Mutating a minibinder against a mismatch-specific DNA glycosylase

The target is a mismatch-specific DNA glycosylase from Pseudomonadota.

Target sequence: MNRAHVLPDVLQTGLVTVFCGSAVGFTSARVGAYYAQGGNRFWAVLHEAGFTDRQLRPDEYPLVSGYGLGLTDLAKYEFGNDADLSTEAYQSSALRKKIERYRPRFLAFTAKTPARVFLREQFGATLAAGPEGYGLQPHAIAGTRLWVLPSTSGRAKTFWRPQPWRELAELHRAERERTTGT

Starting binder sequence: MNKKEALDYFAPLYYDFMEDNGFEADEKTLKEKMAKFEKELDKIGTEFTDKQVIDIALTVLNELLK

A model of the two together, with the target as the first chain:
């Protein structure tokens, strides 16, 4: 039997923004919750940027769907830091099929590495170097727009840029108001 | 892709990887990792799928996290 996903996807129709990282880290896999590593700012950033009305704990990750949010990764069957992954871990075609099925408004990569891999494999495209690589991408999947976000890892503090997160949050909220406040 | 295309893909991936993980990128480390990447490609042949290039590149870069 193939092993189950290290963490289940949080995906359904009607979502506005789906976040996608490379793979679940060792702490997150052990605890069974997305972005559970100490020092990771993901949950704090979701609150501060305005995606959620309070800072969710990692073990509350299933609640993101109530905010119009989803969670997935490119590598669903392996975990650990990047050094622990097999070379077969990343499954860009599987991610594309999920987006075609669930059709969120945005697919947002939570780092440049997974975005560069996905764009190459699915579009033959080159992510822009440096800070120009963050934000909205010119590519779409069945109407889902692609977005690239700075890493929230504590190790990446020197490179932190809040603006791409804030811009996406504004678009996310506007889209939720459009679909619920009509 | 051919080997030249694979090496051209590796360099920007290296800089993305370093930024995502909070490392200051430098050309000395890039050249060292690119040489290892090229050596691994040479074991396979002269033409590569995107998957092969990406998998080998990430394996080489992941050594920086050890």
């Amino acid at each position: 039997m193939n092993r189950a996903h290290v963490l289940p996807d949080v995906l359904q129709t009607g979502l506005v923004t789906v976040f996608c990282g490379s793979a679940v880290g060792f702490t997150s896999a052990r605890v069974g919750a997305y972005y559970a590593q100490g020092g990771n700012r993901f949950w704090a950033v979701l609150h501060e940027a305005g995606f959620t009305d309070r800072q969710l704990r990692p073990d509350e990750y299933p609640l993101v769907s109530g905010y119009g949010l989803g969670l997935t990764d490119l590598a669903k069957y392996e975990f650990g830091n990047d050094a622990d992954l097999s070379t077969e871990a990343y499954q860009s075609s599987a991610l594309r099929k999920k987006i075609e099925r669930y059709r969120p408004r945005f697919l947002a990569f939570t780092a440049k590495t997974p975005a560069r891999v996905f764009l190459r494999e699915q579009f033959g495209a080159t992510l822009a170097a440096g800070p120009e690589g963050y934000g909205l991408q010119p590519h779409a999947i069945a109407g889902t727009r692609l977005w690239v976000l700075p890493s929230t890892s504590g190790r990446a503090k020197t490179f932190w840029r809040p603006q791409p997160w804030r811009e996406l949050a504004e678009l996310h909220r506007a889209e939720r108001e459009r679909t619920t406040g009509t | 892709m051919n080997k030249k295309e694979a090496l051209d893909y590796f360099a920007p991936l290296y800089y993305d990887f370093m930024e995502d993980n909070g490392f200051e990128a430098d050309e000395k480390t890039l050249k060292e990792k690119m040489a290892k990447f090229e050596k691994e490609l040479d074991k396979i042949g002269t033409e590569f799928t995107d998957k092969q290039v990406i998998d080998i590149a990430l394996t080489v870069l992941n050594e920086l996290l050890k």

All structures and binding effects here are computed estimates that only experiments could confirm.

With L13Q in the binder's first helix, is predicted binding tightened or loosened? Loosened, by the look of it, so the starting design remains the running best. Leucine lies against the target's R116, and glutamine keeps that contact. The contacts alone don't explain the drop, though a polar amide may suit the hydrocarbon stretch of an arginine less well than leucine does.

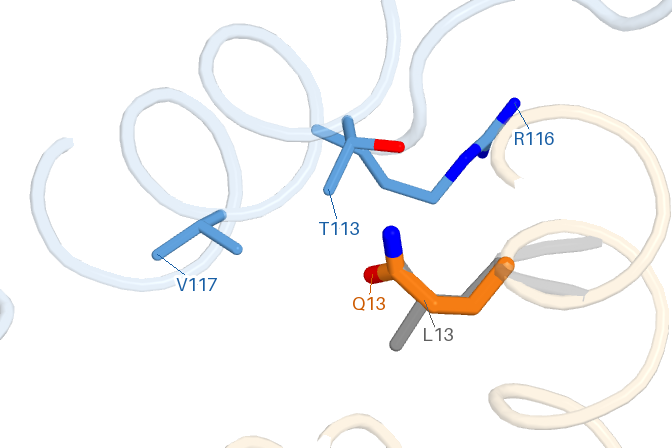
L13Q near target T113, R116 and V117, with the old side chain gray, the new one orange and target residues blue. Only one of the repeated predictions is pictured each time, with dashes for its possible hydrogen bonds; some don't hold up in repeat predictions, and the text doesn't count them.

How does the E19Q candidate, also mutated in helix 1, fare against the running best? It is predicted to fare worse. The binder's glutamate forms a salt bridge with target K112, hydrogen-bonds to Y134 and rests against Y134 and F159. Neutral glutamine keeps the hydrogen bond and the F159 contact but gives up the salt bridge and the packing on Y134. Either loss could matter in this design.

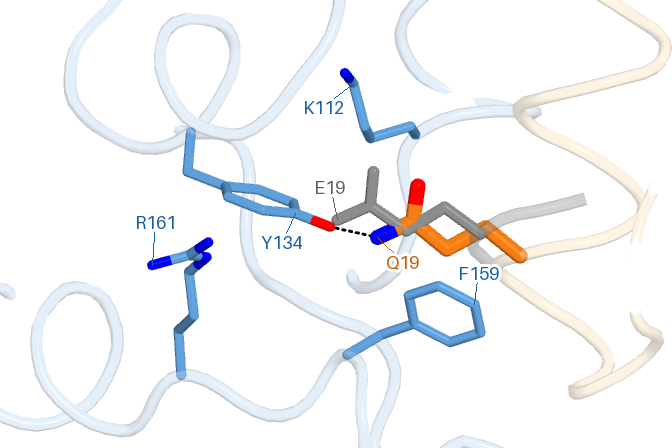
E19Q with target K112, Y134, F159 and R161.

In which direction does E19R push computed binding? Steeply downward. The candidate cannot be placed on the target with confidence, so its contacts are unknown. A long, positive side chain replaces the acid that paired with the target's positive K112, making repulsion a plausible cause.

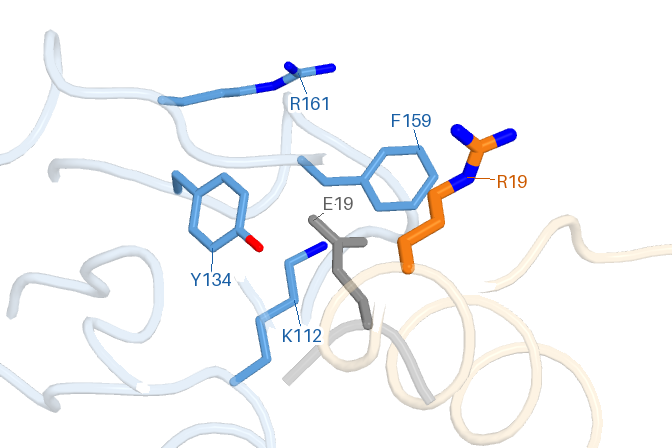
E19R with target K112, Y134, F159 and R161.

What does I54L, in the binder's third helix, do to predicted affinity? Reduces it. Isoleucine sits against target V117 and E121, whereas leucine touches V117 and Y90. Elsewhere, binder Y9 loses contact with target R116, binder D16 loses its salt bridge to K112, and binder D50 stops packing against R120. Moving the side chain's branch point seems enough to disturb how both helices sit.

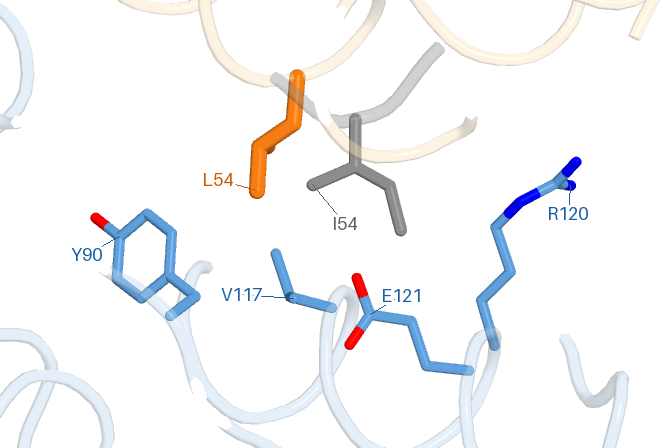
I54L with target Y90, V117, R120 and E121.

Does L13F tighten or loosen modelled binding? It appears to loosen it. Phenylalanine reaches target T113 and V117 as well as the R116 that leucine touches, but the binder's neighboring P12 loses its contact with R116. The ring may be too bulky to settle here, and touching more of the target need not mean fitting it better.

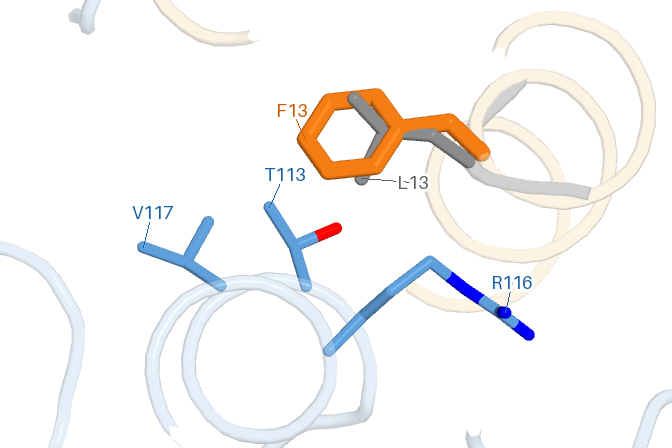
L13F with target T113, R116 and V117.

How does D16E, in helix 1, compare with the running best? It fares worse in the prediction. The binder's aspartate forms salt bridges with both K112 and R116 of the target. Glutamate still touches both but bridges only to R116. Packing also lapses between binder Y9, E19 and D50 and target R116, Y134 and R120, respectively. Since the charge is unchanged, the extra length probably misplaces the carboxylate.

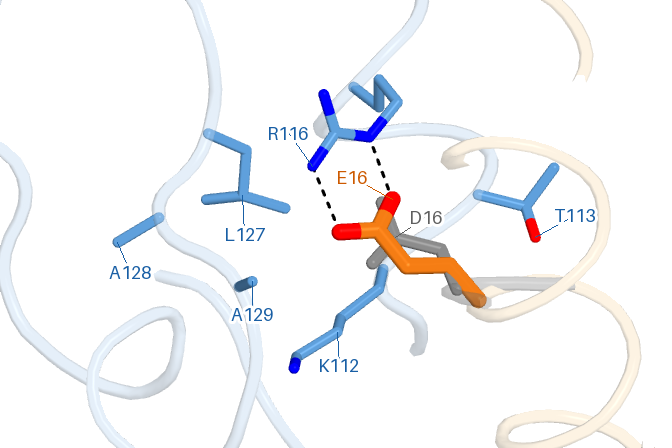
D16E with target K112, T113, R116 and L127.

Which way does D20T, in the same helix, move predicted binding? Far downward, leaving no reliable bound arrangement. The binder's aspartate nestles against target A111 and K112, hydrogen-bonding to the backbone of K112 and T113 and to the T113 side chain, while its own backbone bonds to S151. A small carboxylate is well suited to accepting bonds from backbone amides, and threonine presumably cannot stand in for it.

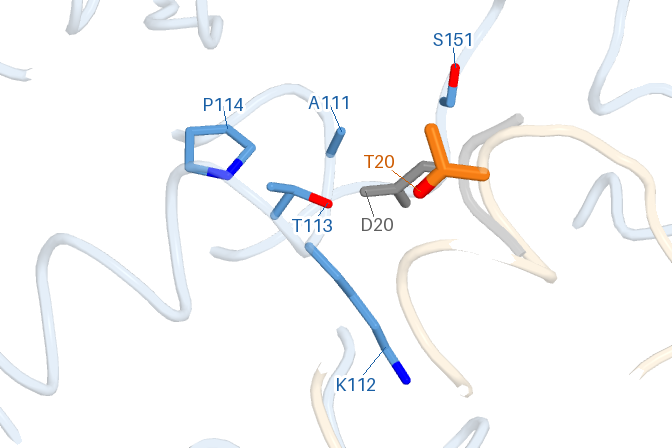
D20T with target A111, K112, T113, P114 and S151.

What does D55V, in helix 3, do to computed affinity? Raises it greatly, and this candidate becomes the running best. The binder's aspartate touches only target T87, while valine fits against S86, T87 and Y90. The likely benefit is that a charge with no partner gives way to a nonpolar group, which is easier to bury and can lie against the tyrosine ring.

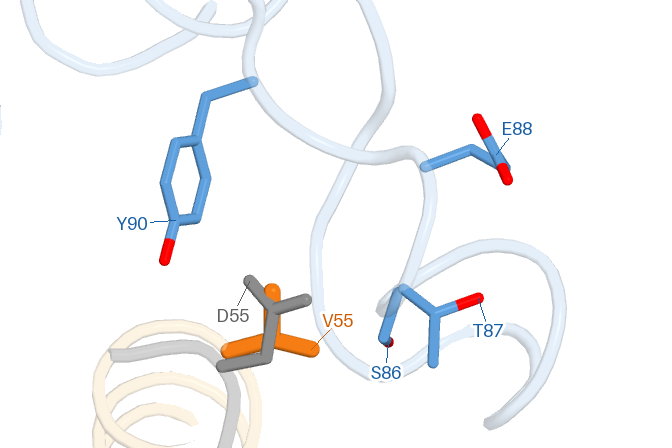
D55V with target S86, T87, E88 and Y90.

With V55F at that same position, is binding expected to tighten or loosen? Seemingly neither, so valine stays. Phenylalanine keeps the contact with target S86 but not those with T87 and Y90. That it does about as well suggests that replacing the aspartate with something nonpolar matters more than the exact contacts made.

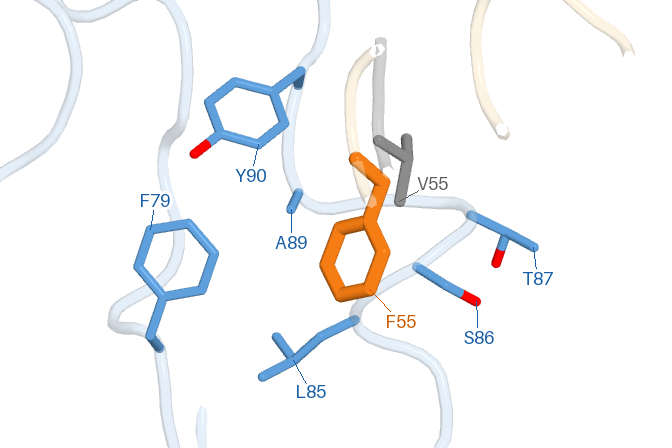
V55F with target F79, S86, T87 and Y90.

How does Y9F, in helix 1, fare against the valine-bearing running best? It is predicted to fare better, and the new running best carries both D55V and Y9F. Tyrosine lies against target R116 and R120, and phenylalanine adds V117, perhaps because a ring without a hydroxyl suits that nonpolar neighbor. Binder L13 also gains contact with V117, binder D50 with E121, and binder K66 hydrogen-bonds to N81. Binder K51, meanwhile, loses its hydrogen bond to the backbone of target Y90.

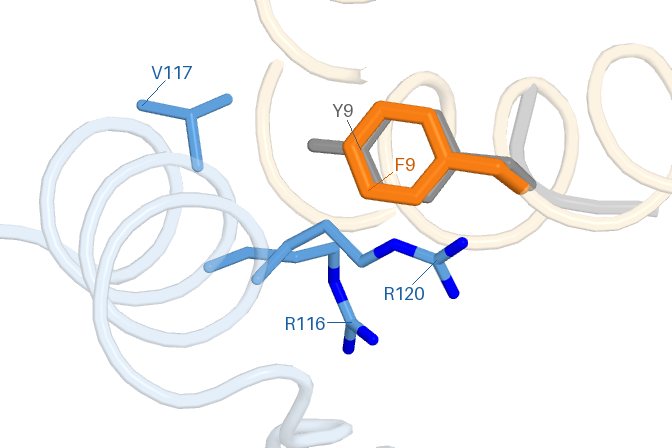
Y9F with target R116, V117 and R120.

In which direction does L58V, in helix 3, push modelled binding? Sharply downward. In the running best, this leucine rests on target F79 and V117. The shorter valine touches F79 and Y90 but misses V117, and binder L13 loses V117 too. Binder D50 parts from target E121, while binder K51 trades packing on Y90 for a hydrogen bond to its backbone and a salt bridge with E121. Those polar gains apparently cannot make up for poorer hydrophobic packing.

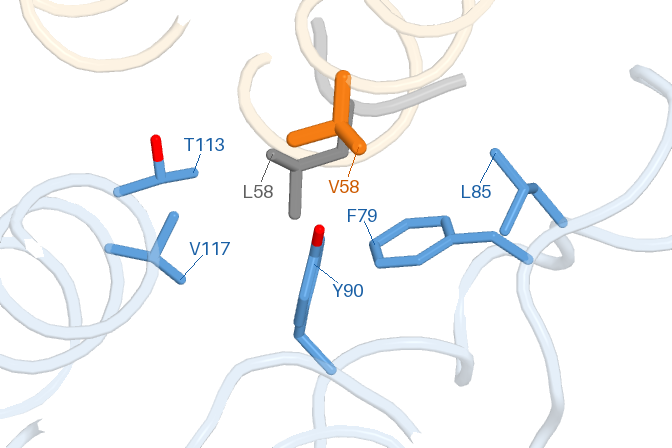
L58V with target F79, L85, Y90, T113 and V117.

What does E19Q do to predicted affinity now that D55V and Y9F are present? Leaves it about the same, and glutamate is retained. Glutamine again gives up the salt bridge to target K112 while keeping the Y134 hydrogen bond and the F159 contact, and binder L58 picks up target Y90. The salt bridge thus seems dispensable in this design. A mutation's cost can depend on the rest of the binder.

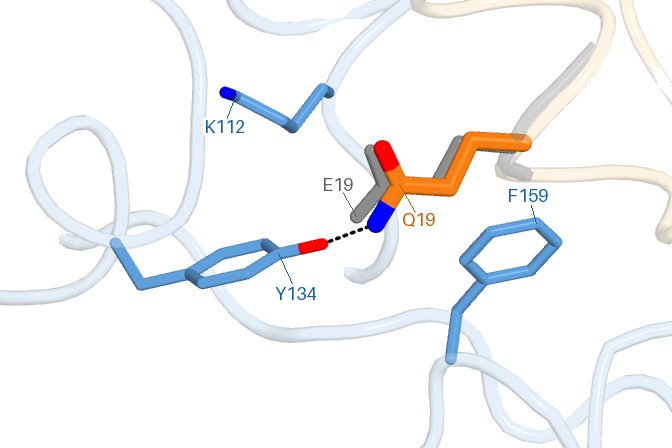
E19Q with target K112, Y134 and F159.

With D20R, is computed binding tightened or loosened? Greatly loosened, it seems, and the model finds no trustworthy placement on the target. Arginine is large and positive, and it donates hydrogen bonds where aspartate accepts them from target K112 and T113. Together with the threonine result, this points to a site that specifically favors a small acid.

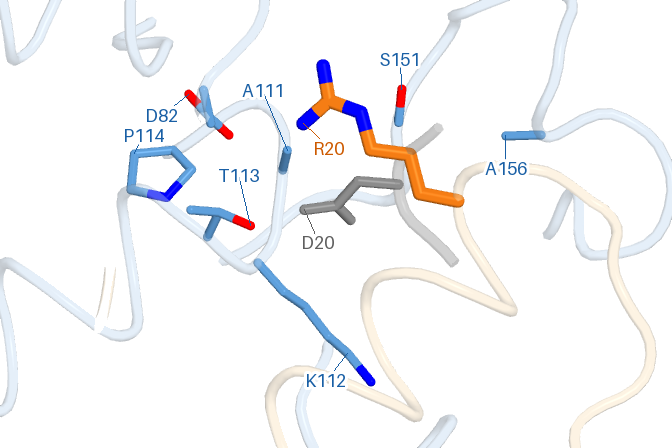
D20R with target A111, K112, T113, P114 and S151.

How does D50S, in helix 3, compare with the running best? The prediction has it faring worse. The binder's aspartate forms a salt bridge with target R120 and packs against R120 and E121, whereas serine only grazes E121. Binder L13 and K51 lose target V117 and Y90, respectively, and binder L58 gains Y90 but loses F79. The charge pair may help hold this helix in position.

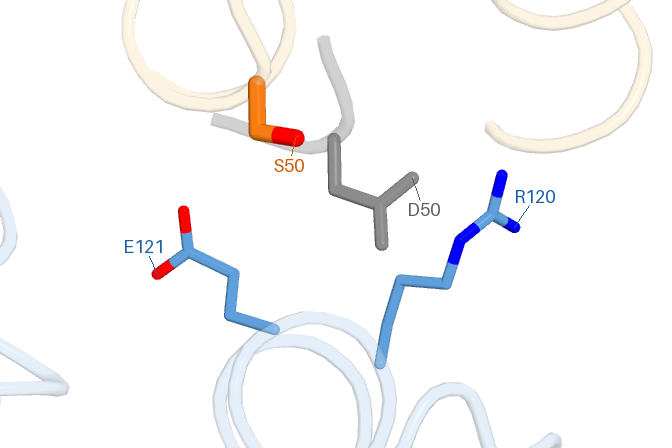
D50S with target R120 and E121.

Where does L13Y send predicted binding? Downward. Leucine now touches target T113, R116 and V117, but tyrosine keeps only R116. Binder F9 loses R116, binder D16 loses its K112 salt bridge, and the backbone of binder F17 loses its hydrogen bond to T113. Added packing of binder E19 on K112 and Y134, and a salt bridge from binder K51 to E121, do not compensate. As with phenylalanine, the ring may crowd helix 1.

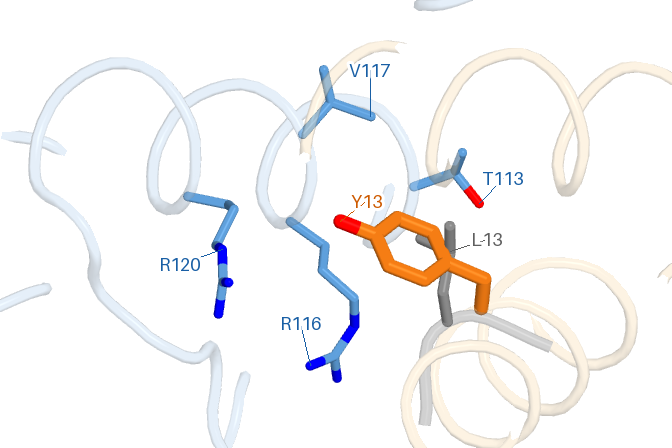
L13Y with target T113, R116, V117 and R120.

What does K51M, in helix 3, do to expected affinity? Reduces it. Lysine and methionine both lie against target Y90, so the local contact offers no explanation. The visible losses are elsewhere: binder F9, L13 and D50 stop packing against target R116, V117 and R120, respectively, which suggests a small shift in how the binder sits.

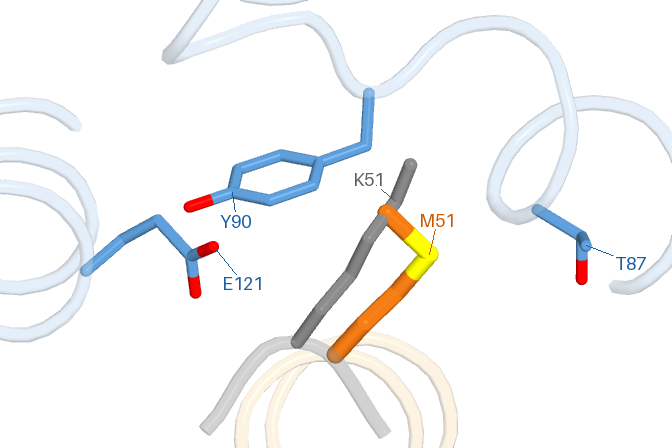
K51M with target T87, Y90 and E121.

With F23L, in the loop after helix 1, is modelled binding tightened or loosened? Apparently neither, and phenylalanine stays. It only brushes target R155 and F159, and leucine brushes R155 alone. Binder K51 gains contact with target T87, while binder I54 loses E121. This position probably lies too near the edge of the interface for the swap to matter.

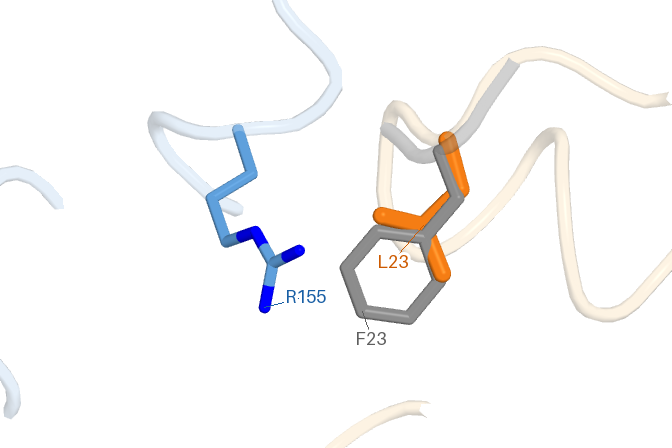
F23L with target R155.

The best design overall carries Y9F and D55V. It is predicted to bind far better than the starting design, and its interface is modelled with confidence.

Final binder sequence: MNKKEALDFFAPLYYDFMEDNGFEADEKTLKEKMAKFEKELDKIGTEFTDKQVIVIALTVLNELLK

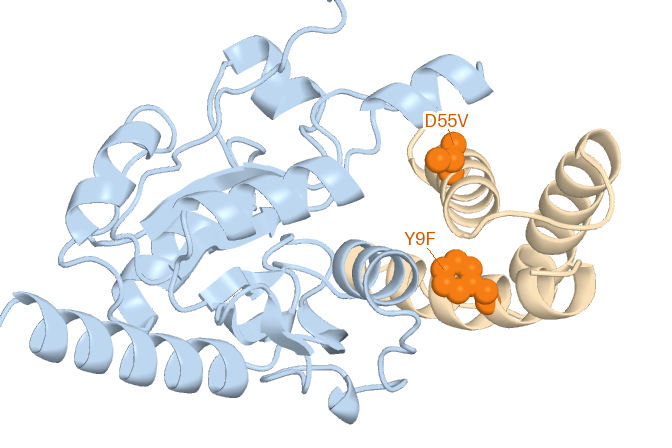
The whole final complex, with the target pale blue, the binder pale orange and the side chains that differ from the start as orange spheres.

So what does this target want from a binder? The predictions favor well-placed acids along its positively charged face. Binder D20 appears to be a key anchor, bonding to target K112 and T113. Aspartate is also preferred at binder position 16, between target K112 and R116, and at 50, opposite R120. Position 19 accepts glutamate or, in the improved design, glutamine.

The predictions also favor closely fitted nonpolar side chains around target V117, F79 and Y90: phenylalanine at binder position 9, leucine at 13 and 58, and isoleucine at 54. Position 55 does best with a nonpolar residue, valine and phenylalanine being about equal. Lysine is preferred to methionine at 51, while 23 takes phenylalanine or leucine. The computed results argue against arginine at 19, threonine or arginine at 20, a longer acid at 16, serine at 50, glutamine or an aromatic ring at 13, leucine at 54, aspartate at 55 and a shortened side chain at 58.